The target is V-type ATP synthase subunit F from Nitrososphaerota, or possibly one domain of it. Its site is a charge-rich surface formed by two helical stretches and the adjoining loops.

Target sequence: MIIYPRRIVMKLAAIGDDIFVSLWRFIGVEGYSVKSSDEFSKIFERLLKSDEYSALMIPESFLDLASKILEATVREGVEPLLIVVPERGSRKRVEDLRRKISMAMGVEIKF

Starting binder, an antibody Fv: VH: DVQLQESGPSLVKPSQTLSLTCSVTGDIDDVPSLSWIRKFPGNRLEYMGFVKKTGSAEYNPSLKSRISITRDTSKNQYYLDLNSVTTEDTATYYCANDNGDYWGQGTLVTVSA VL: DIVLTQSPATLSVTPGNSVSLSCRASQSVKVALHWYQQKSHESPRLLIKYADLPTSGIPSRFSGSGSGTDFTLSINSVETEDFGMYFCQQSRIYPYTFGGGTKLEIK

Modelled complex:
């Protein structure tokens, strides 16, 4: 993977409930706490349209809504990578998450 | 919470430039871009264009030769300039955030000799 | 430009009855269709976004459905505060456009 830091700032954010966001804030990722689907849609739209973020971490429970918003949104520029995080842990999902985040950030991350 | 408020002249003469200001207060992170919409007599709404915080703007092609939407980051203000107005530009002008959650109160602008 | 055709232009209803308002797009807007209410001397109020997602604070009697070109706003048990103009708006293809509106009035 080739990273172009001169033109694109690599920036990550997480959107979810307080517990979800706290986990990401612990490892230094910006977190946006939401309590409803309307709040999620507002925050997700804001971050998507800002063009500031390379990746957005979302809980699996918001995947359908996020996909709907992405499908409906006309964009210029580079679309951020959506990283879907399961609410319930499994070894396979945890490993998939670790791999995806490591690829997006260019570093190895352990939970 | 975000509050939007339009300000500017209520009367403009034909061929002049209509200039309006939208002032944003509150949580400005909820306004990643600012849109201008106008409502003509007879309840027809027209989306005029928007400007992002980055300064990038998109305009309705029907207005592209006459419209400019800009911003001042230091004042949290956004501006609409519409050149060479005619009586057909008489409308209530609104500013709104991109997704339509927040609208200003609207300002009626009459174009009349 | 995408033309949004709203029908009926005027809908007379007795409070307590349910109504449906139609919005049809000249080409697919997928789910990028939003509904606004505007009462006299007020700014537009976003009710439903992305065809069926209610915004915070709207009464539960409002709901939306549809995708592609055919969309419906439903109001179950209309109340007196619901009278006014209703507009659909698409955000799929620039320039964004509004429908001509449906006036909901007391019968």
């Amino acid at each position: 993977m080739i990273i172009y830091p001169r033109r694109i700032v690599m920036k990550l954010a997480a959107i979810g409930d307080d517990i979800f966001v706290s986990l990401w804030r612990f490892i230094g990722v910006e977190g946006y706490s939401v309590k409803s689907s309307d709040e999620f849609s507002k925050i997700f739209e804001r971050l998507l349209k800002s063009d500031e973020y390379s990746a957005l971490m979302i809980p699996e429970s918001f995947l359908d809504l996020a996909s709907k918003i992405l499908e409906a949104t006309v964009r210029e520029g580079v679309e951020p990578l959506l990283i879907v995080v399961p609410e319930r842990g499994s070894r396979k999902r945890v490993e998939d998450l670790r791999r995806k985040i490591s690829m997006a950030m260019g570093v190895e991350i352990k939970f | 919470d975000v509050q939007l408020q339009e300000s500017g002249p209520s009367l403009v003469k034909p061929s002049q430039t209509l200039s309006l200001t939208c002032s944003v207060t509150g949580d400005i992170d909820d306004v990643p871009s600012l849109s201008w919409i106008r409502k003509f007599p007879g309840n027809r709404l027209e989306y005029m264009g928007f400007v992002k915080k980055t300064g990038s703007a998109e305009y309705n092609p029907s207005l592209k030769s006459r419209i400019s939407i800009t911003r001042d980051t230091s004042k949290n203000q956004y501006y609409l300039d519409l050149n060479s107005v005619t009586t057909e530009d008489t409308a209530t002008y609104y500013c709104a955030n991109d997704n339509g959650d927040y609208w200003g109160q609207g300002t009626l602008v009459t174009v009349s000799a | 430009d995408i033309v949004l055709t709203q029908s009926p232009a005027t809908l007379s209803v007795t409070p307590g009855n349910s109504v449906s308002l139609s919005c049809r797009a000249s080409q697919s807007v997928k789910v990028a269709l939003h509904w606004y209410q505007q009462k006299s001397h007020e700014s537009p109020r976003l009710l439903i976004k992305y065809a069926d997602l209610p915004t915070s604070g709207i009464p539960s009697r409002f709901s939306g459905s549809g995708s592609g070109t055919d969309f419906t706003l439903s109001i179950n048990s209309v109340e007196t505060e619901d009278f006014g103009m209703y507009f659909c708006q698409q955000s799929r293809i620039y320039p964004y456009t509004f429908g001509g509106g449906t006036k909901l009035e007391i019968k």

Numbering runs sequentially along each chain, and binder residues are marked heavy or light. All structures and effects described here come from computational prediction rather than measurement.

## Design 1

Would light A32L + P54V + T55D disrupt binding to the target?

Result: Yes, predicted binding is severely disrupted. In the starting design, light Ala32 in CDR-L1 rests against target Ala72, while light Pro54 and Thr55 graze target Asp38. The variant cannot be placed reliably. Leucine may crowd a spot suited to alanine, and the new aspartate may repel target Asp38.

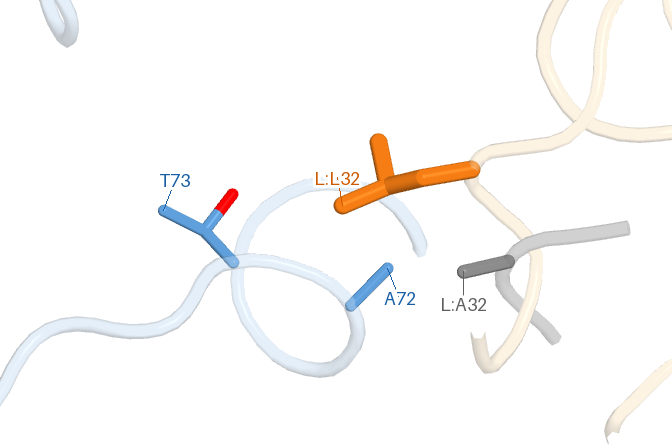
Light A32L near target Ala72 and Thr73, with the old side chain gray, the new one orange and target residues blue. Throughout, dashed lines are the polar contacts of just the one model drawn; the text goes by what most predictions agree on, which may be fewer bonds.

## Design 2

Could heavy D30F + light Y50K + light D52H cost the binder some of its grip?

Result: Yes, the modelled grip loosens greatly. The replacements remove two salt-bridging acids: heavy Asp30, paired with target Arg46, and light Asp52, paired with target Lys68. Also gone is light Tyr50, which hydrogen-bonds to target Glu45 and lies against target Lys68, Ile69 and Ala72. No dependable arrangement emerges to show which loss matters most.

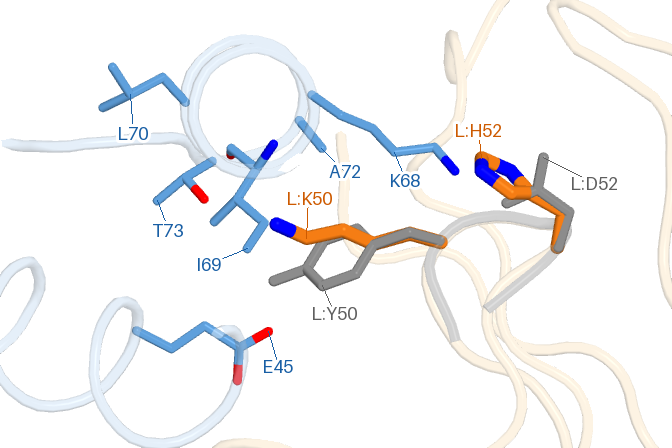
Light Y50K + D52H, overlaid on the earlier pose, with target Glu45, Lys68, Ile69 and Ala72.

## Design 3

Does the heavy D29E + K52R + N99S variant retain less affinity than the running best?

Result: No, it is predicted to retain about the same. Heavy position 52 trades a salt bridge with target Asp51 for one with target Glu76. Heavy positions 29 and 99 lose hydrogen bonds to target Arg46 and Glu45, respectively. The new pairing may offset these losses. The starting design remains the running best.

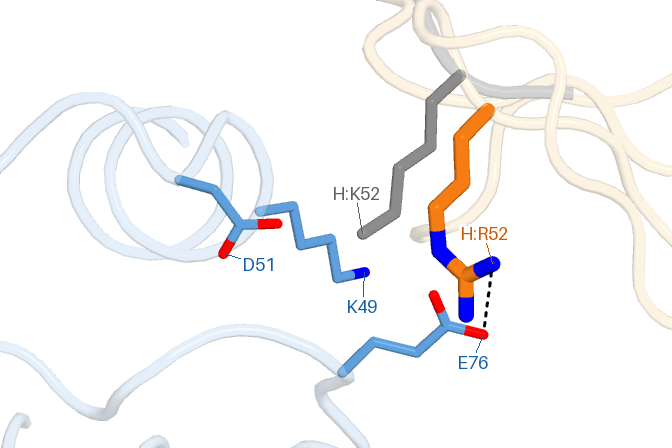
Heavy K52R with target Lys49, Asp51 and Glu76.

## Design 4

Could you tell me whether light V31I + T55N + S91N loses or gains affinity?

Result: It loses much of its predicted affinity. Light Val31 originally leans on target Lys68, light Thr55 brushes target Asp38, and light Ser91 skims target Ala72 and Val74. Larger side chains may fit poorly here, but without a trustworthy model of the complex the cause stays open.

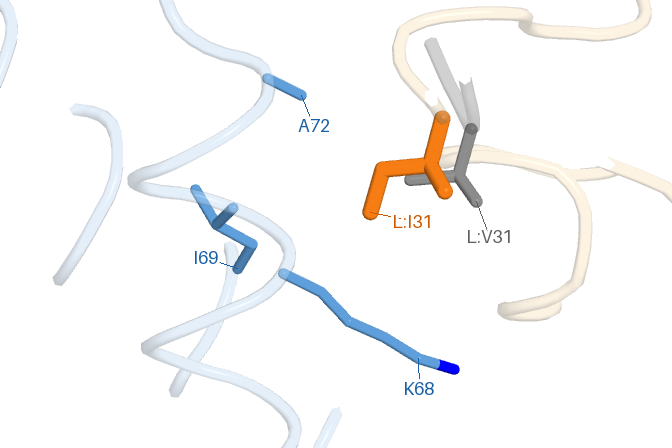
Light V31I with target Lys68, Ile69 and Ala72.

## Design 5

I need a binder at least as good as the running best. Does heavy S33E + S56K + D98Q clear that bar?

Result: Yes, it is predicted to surpass it. Heavy Ser33 has no lasting contact, whereas glutamate there forms a salt bridge with target Lys49. Heavy position 98 gives up its own bridge to that lysine but stays against it as glutamine, and heavy Lys56 just reaches target Glu76.

Heavy Asp30 and Pro32 gain packing along target Arg46, Lys49 and Ser50, although heavy Asp29 loses its backbone hydrogen bond. Moving the acid from CDR-H3 to CDR-H1 may seat the latter loop better. All three replacements carry forward in the new running best.

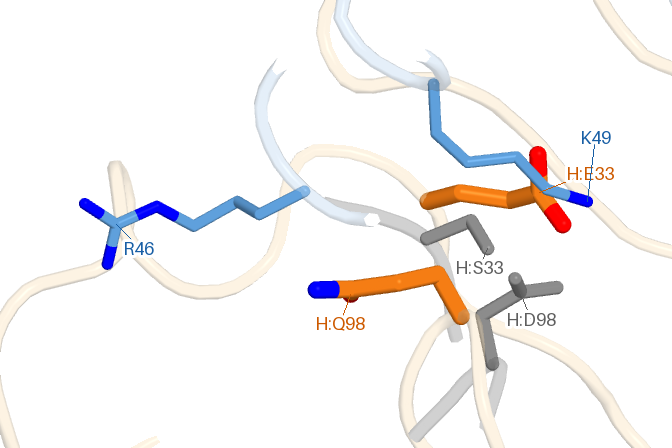
Heavy D98Q + S33E with target Arg46 and Lys49.

## Design 6

What's the verdict on heavy D30L + heavy N99S + light T55V?

Result: Unfavourable, with weaker predicted binding. Heavy Leu30 still touches target Arg46 but cannot pair with its charge. Heavy Ser99 loses asparagine's hydrogen bond to target Glu45, and light position 55 still only grazes target Asp38. Since heavy N99S is tolerated in Design 3, the missing aspartate seems the likelier cause.

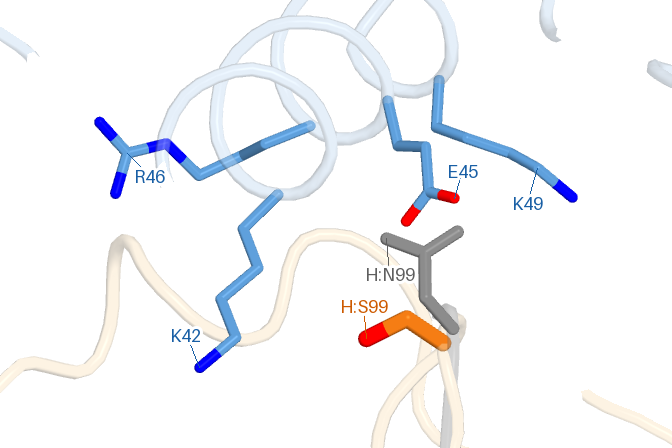
Heavy N99S with target Lys42, Glu45, Arg46 and Lys49.

## Design 7

Would heavy D101T + light S91Y + light Y96R disrupt binding?

Result: Yes, computed binding suffers badly. Heavy Asp101 lies against target Lys42, a contact threonine does not keep. Light Arg96 puts a positive charge near target Lys49, which the tyrosine merely brushes, so repulsion is plausible. Light Tyr91 adds bulk with little contact, and light Lys49 loses a salt bridge to target Glu45.

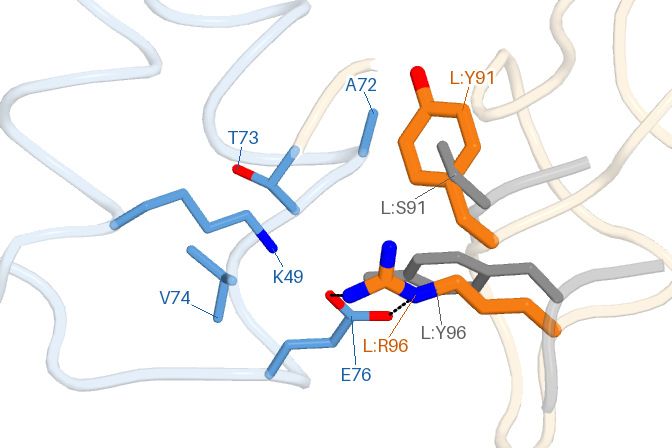
Light S91Y + Y96R with target Lys49, Ala72 and Val74.

## Design 8

Could heavy P32K + heavy K52D + light P54V cost the binder some grip?

Result: Yes, the predicted grip loosens sharply. Heavy Lys52 in CDR-H2 bridges to target Asp51 and hydrogen-bonds to the backbone of target Lys49. Aspartate does neither, and its charge probably suits this acidic spot poorly. Heavy Lys32 keeps proline's packing partners, while light Val54 loses a faint contact with target Asp38. New contacts between heavy Lys53 and target Ser50 do not compensate.

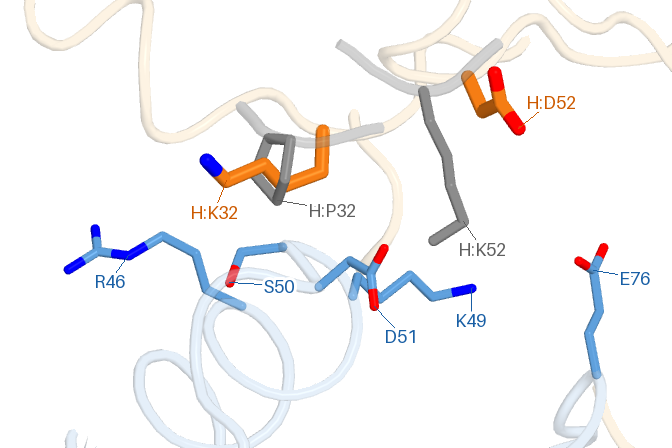
Heavy P32K + K52D with target Arg46, Lys49, Ser50 and Asp51.

## Design 9

Does heavy N99S + light L53N + light Y94G retain less affinity than the running best?

Result: Yes, it is expected to retain far less. Heavy Ser99 again lacks the hydrogen bond to target Glu45. Light Asn53 still meets target Leu65, but offers a polar amide where leucine offers a hydrophobic match. Light position 94 has no steady contact in either form, though glycine could loosen CDR-L3. Heavy Asp30 and Pro32 also lose packing, suggesting a wider shift.

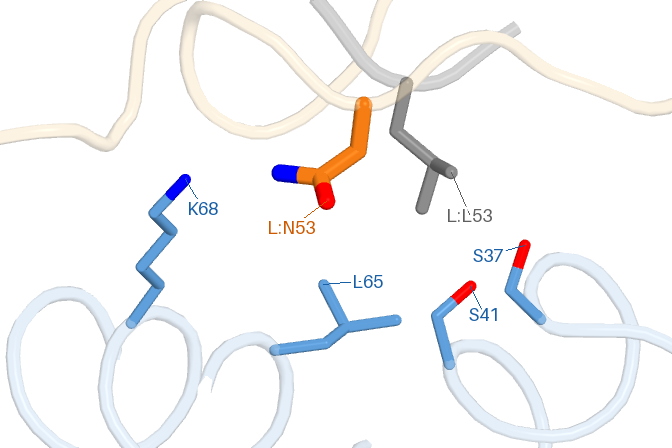
Light L53N with target Ser37, Ser41, Leu65 and Lys68.

## Design 10

Could you tell me whether heavy K56R + light T55A + light Y96L loses or gains affinity?

Result: Neither, as predicted affinity stays about level. Heavy Arg56 turns a glancing contact with target Glu76 into a salt bridge, but light Lys49 loses its bridge to target Glu45, and these may cancel. Light Ala55 still skims target Asp38, while light Leu96 drops a marginal contact with target Lys49. These replacements are not kept.

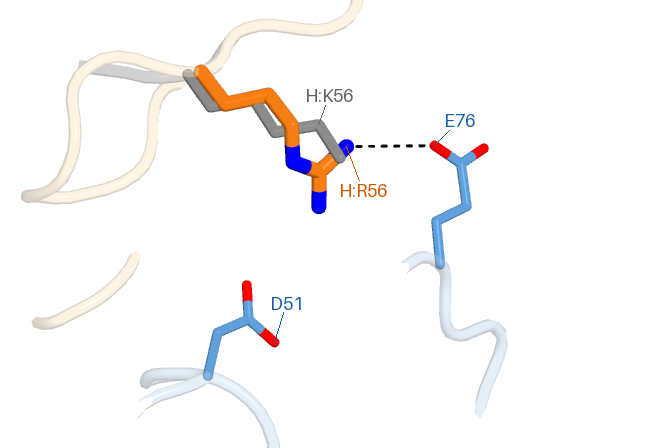
Heavy K56R with target Asp51 and Glu76.

## Design 11

Does heavy D30L + K52R + T54S clear the bar set by the running best?

Result: No, its predicted binding falls short. Heavy Leu30 and Arg52 both lose steady contact, removing the salt bridges to target Arg46 and Asp51, which probably explains the decline. Unlike in Design 3, the arginine finds no substitute partner. Heavy position 54 stays off the interface.

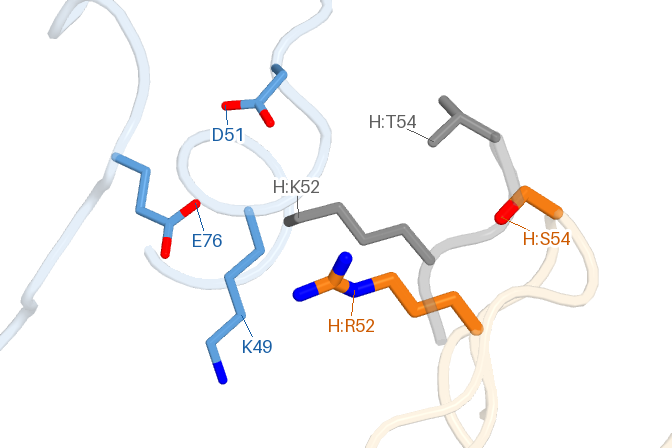
Heavy K52R + T54S with target Lys49, Asp51 and Glu76.

## Design 12

What's the verdict on heavy D101N + light T55F + light Y96V?

Result: Unfavourable, with far weaker modelled binding. Beforehand, heavy Asp101 rests on target Lys42, and light Thr55 and Tyr96 lightly touch target Asp38 and Lys49, respectively. The variant has no reliable placement, so contacts cannot explain the drop. Losing the acid near target Lys42 or crowding target Asp38 with phenylalanine could contribute.

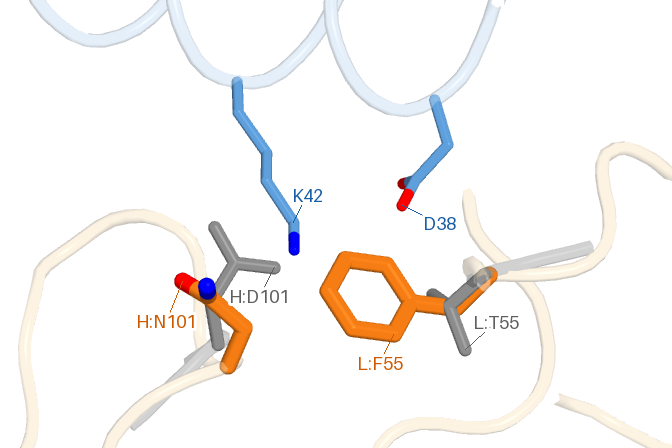
Heavy D101N + light T55F, overlaid on the earlier pose, with target Asp38 and Lys42.

## Design 13

Would heavy P32V + light V31S + light T55V disrupt binding?

Result: No, it enhances predicted binding. Heavy Val32 keeps proline's contacts with target Arg46, Lys49 and Ser50, and the smaller light Ser31 still meets target Lys68. Light Val55 and Lys49 now nestle against target Asp38, and heavy Gln98 gains a backbone hydrogen bond to target Lys49.

A closer fit may outweigh the salt bridges lost to target Glu45 and Glu71. No single replacement can take the credit, and light T55V also appears in the weaker Design 6. All three carry forward in the new running best.

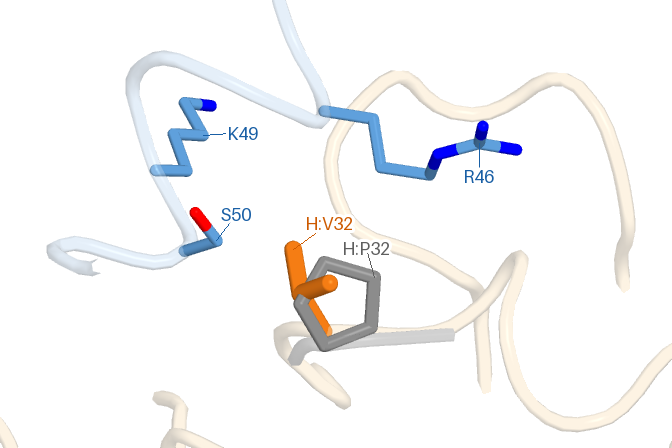
Heavy P32V with target Arg46, Lys49 and Ser50.

## Design 14

Could heavy D30G + heavy Q98L + light A32T cost the binder some grip?

Result: Yes, the computed grip loosens. Heavy Gly30 forfeits the salt bridge to target Arg46, and heavy Leu98 loses the hydrogen bond and most contact with target Lys49. Light Thr32 stays against target Ala72, while heavy Lys52 switches from target Asp51 to Glu76. A weaker hold on the target's two basic residues is a plausible cause.

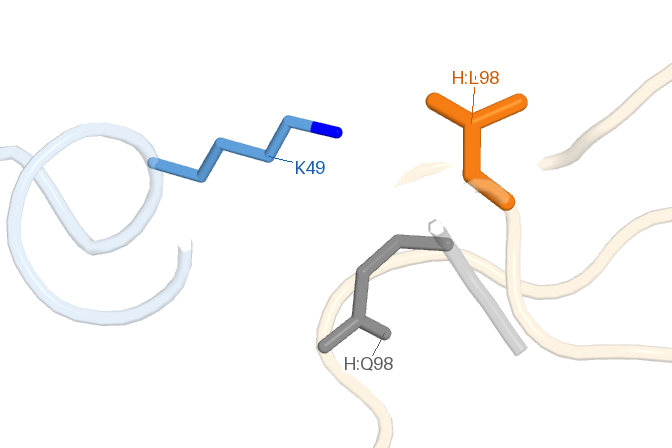
Heavy Q98L with target Lys49, the old binder overlaid on the new pose.

## Design 15

Does heavy V32I + light S31N + light S91T retain less affinity than the running best?

Result: Yes, it is predicted to retain less. Each position keeps its partners: heavy Ile32 meets target Arg46, Lys49 and Ser50, light Asn31 meets target Lys68, and light Thr91 grazes target Ala72. All three side chains grow, but the contacts do not explain the decline.

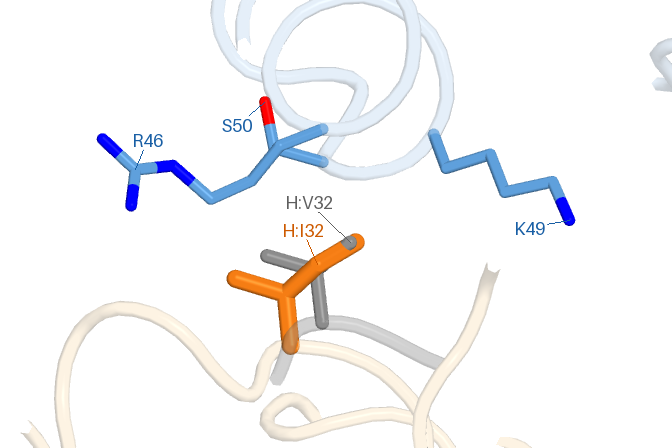
Heavy V32I with target Arg46, Lys49 and Ser50.

## The overall best

Design 13 is the best, combining heavy P32V + S33E + S56K + D98Q with light V31S + T55V. Its predicted binding is far better than the starting design's, and its interface is modelled with moderate confidence.

Final sequence: VH: DVQLQESGPSLVKPSQTLSLTCSVTGDIDDVVELSWIRKFPGNRLEYMGFVKKTGKAEYNPSLKSRISITRDTSKNQYYLDLNSVTTEDTATYYCANQNGDYWGQGTLVTVSA VL: DIVLTQSPATLSVTPGNSVSLSCRASQSVKSALHWYQQKSHESPRLLIKYADLPVSGIPSRFSGSGSGTDFTLSINSVETEDFGMYFCQQSRIYPYTFGGGTKLEIK

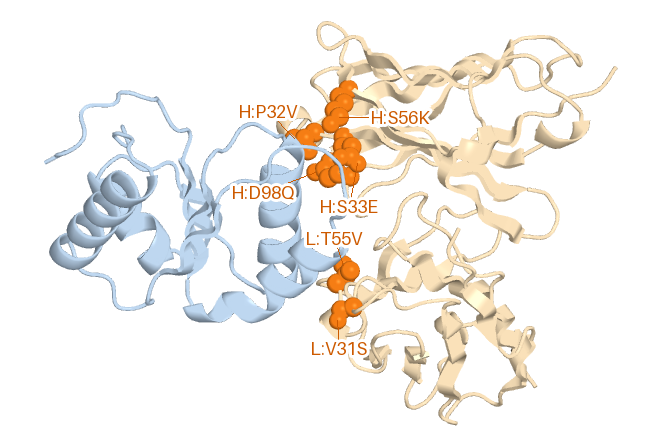
The final complex, with the target pale blue, the binder pale orange and side chains that differ from the start as orange spheres.

## What does this target want from a binder?

Because replacements come in groups, preferences at single positions are inferences. The predictions favor matched charges: heavy Asp30 with target Arg46, heavy Lys52 with target Asp51, light Lys49 with target Asp38, and light Asp52 with target Lys68. Heavy Asn99 and the aromatic light Tyr50 supply hydrogen bonds to target Glu45, while the hydrophobic light Leu53 covers target Leu65.

Around target Lys49, they favor heavy Val32, Glu33 and Gln98 together, although the glutamate's salt bridge is not evident in the final model. On the light chain, they favor compact side chains: Ser31, Ala32, Val55 and Ser91.

Predicted binding falls in every design that replaces heavy Asp30 or Asp101, or enlarges light position 31, 32 or 91. An acid at heavy position 52, a positive charge at light position 96 and a polar residue at light position 53 also look best avoided.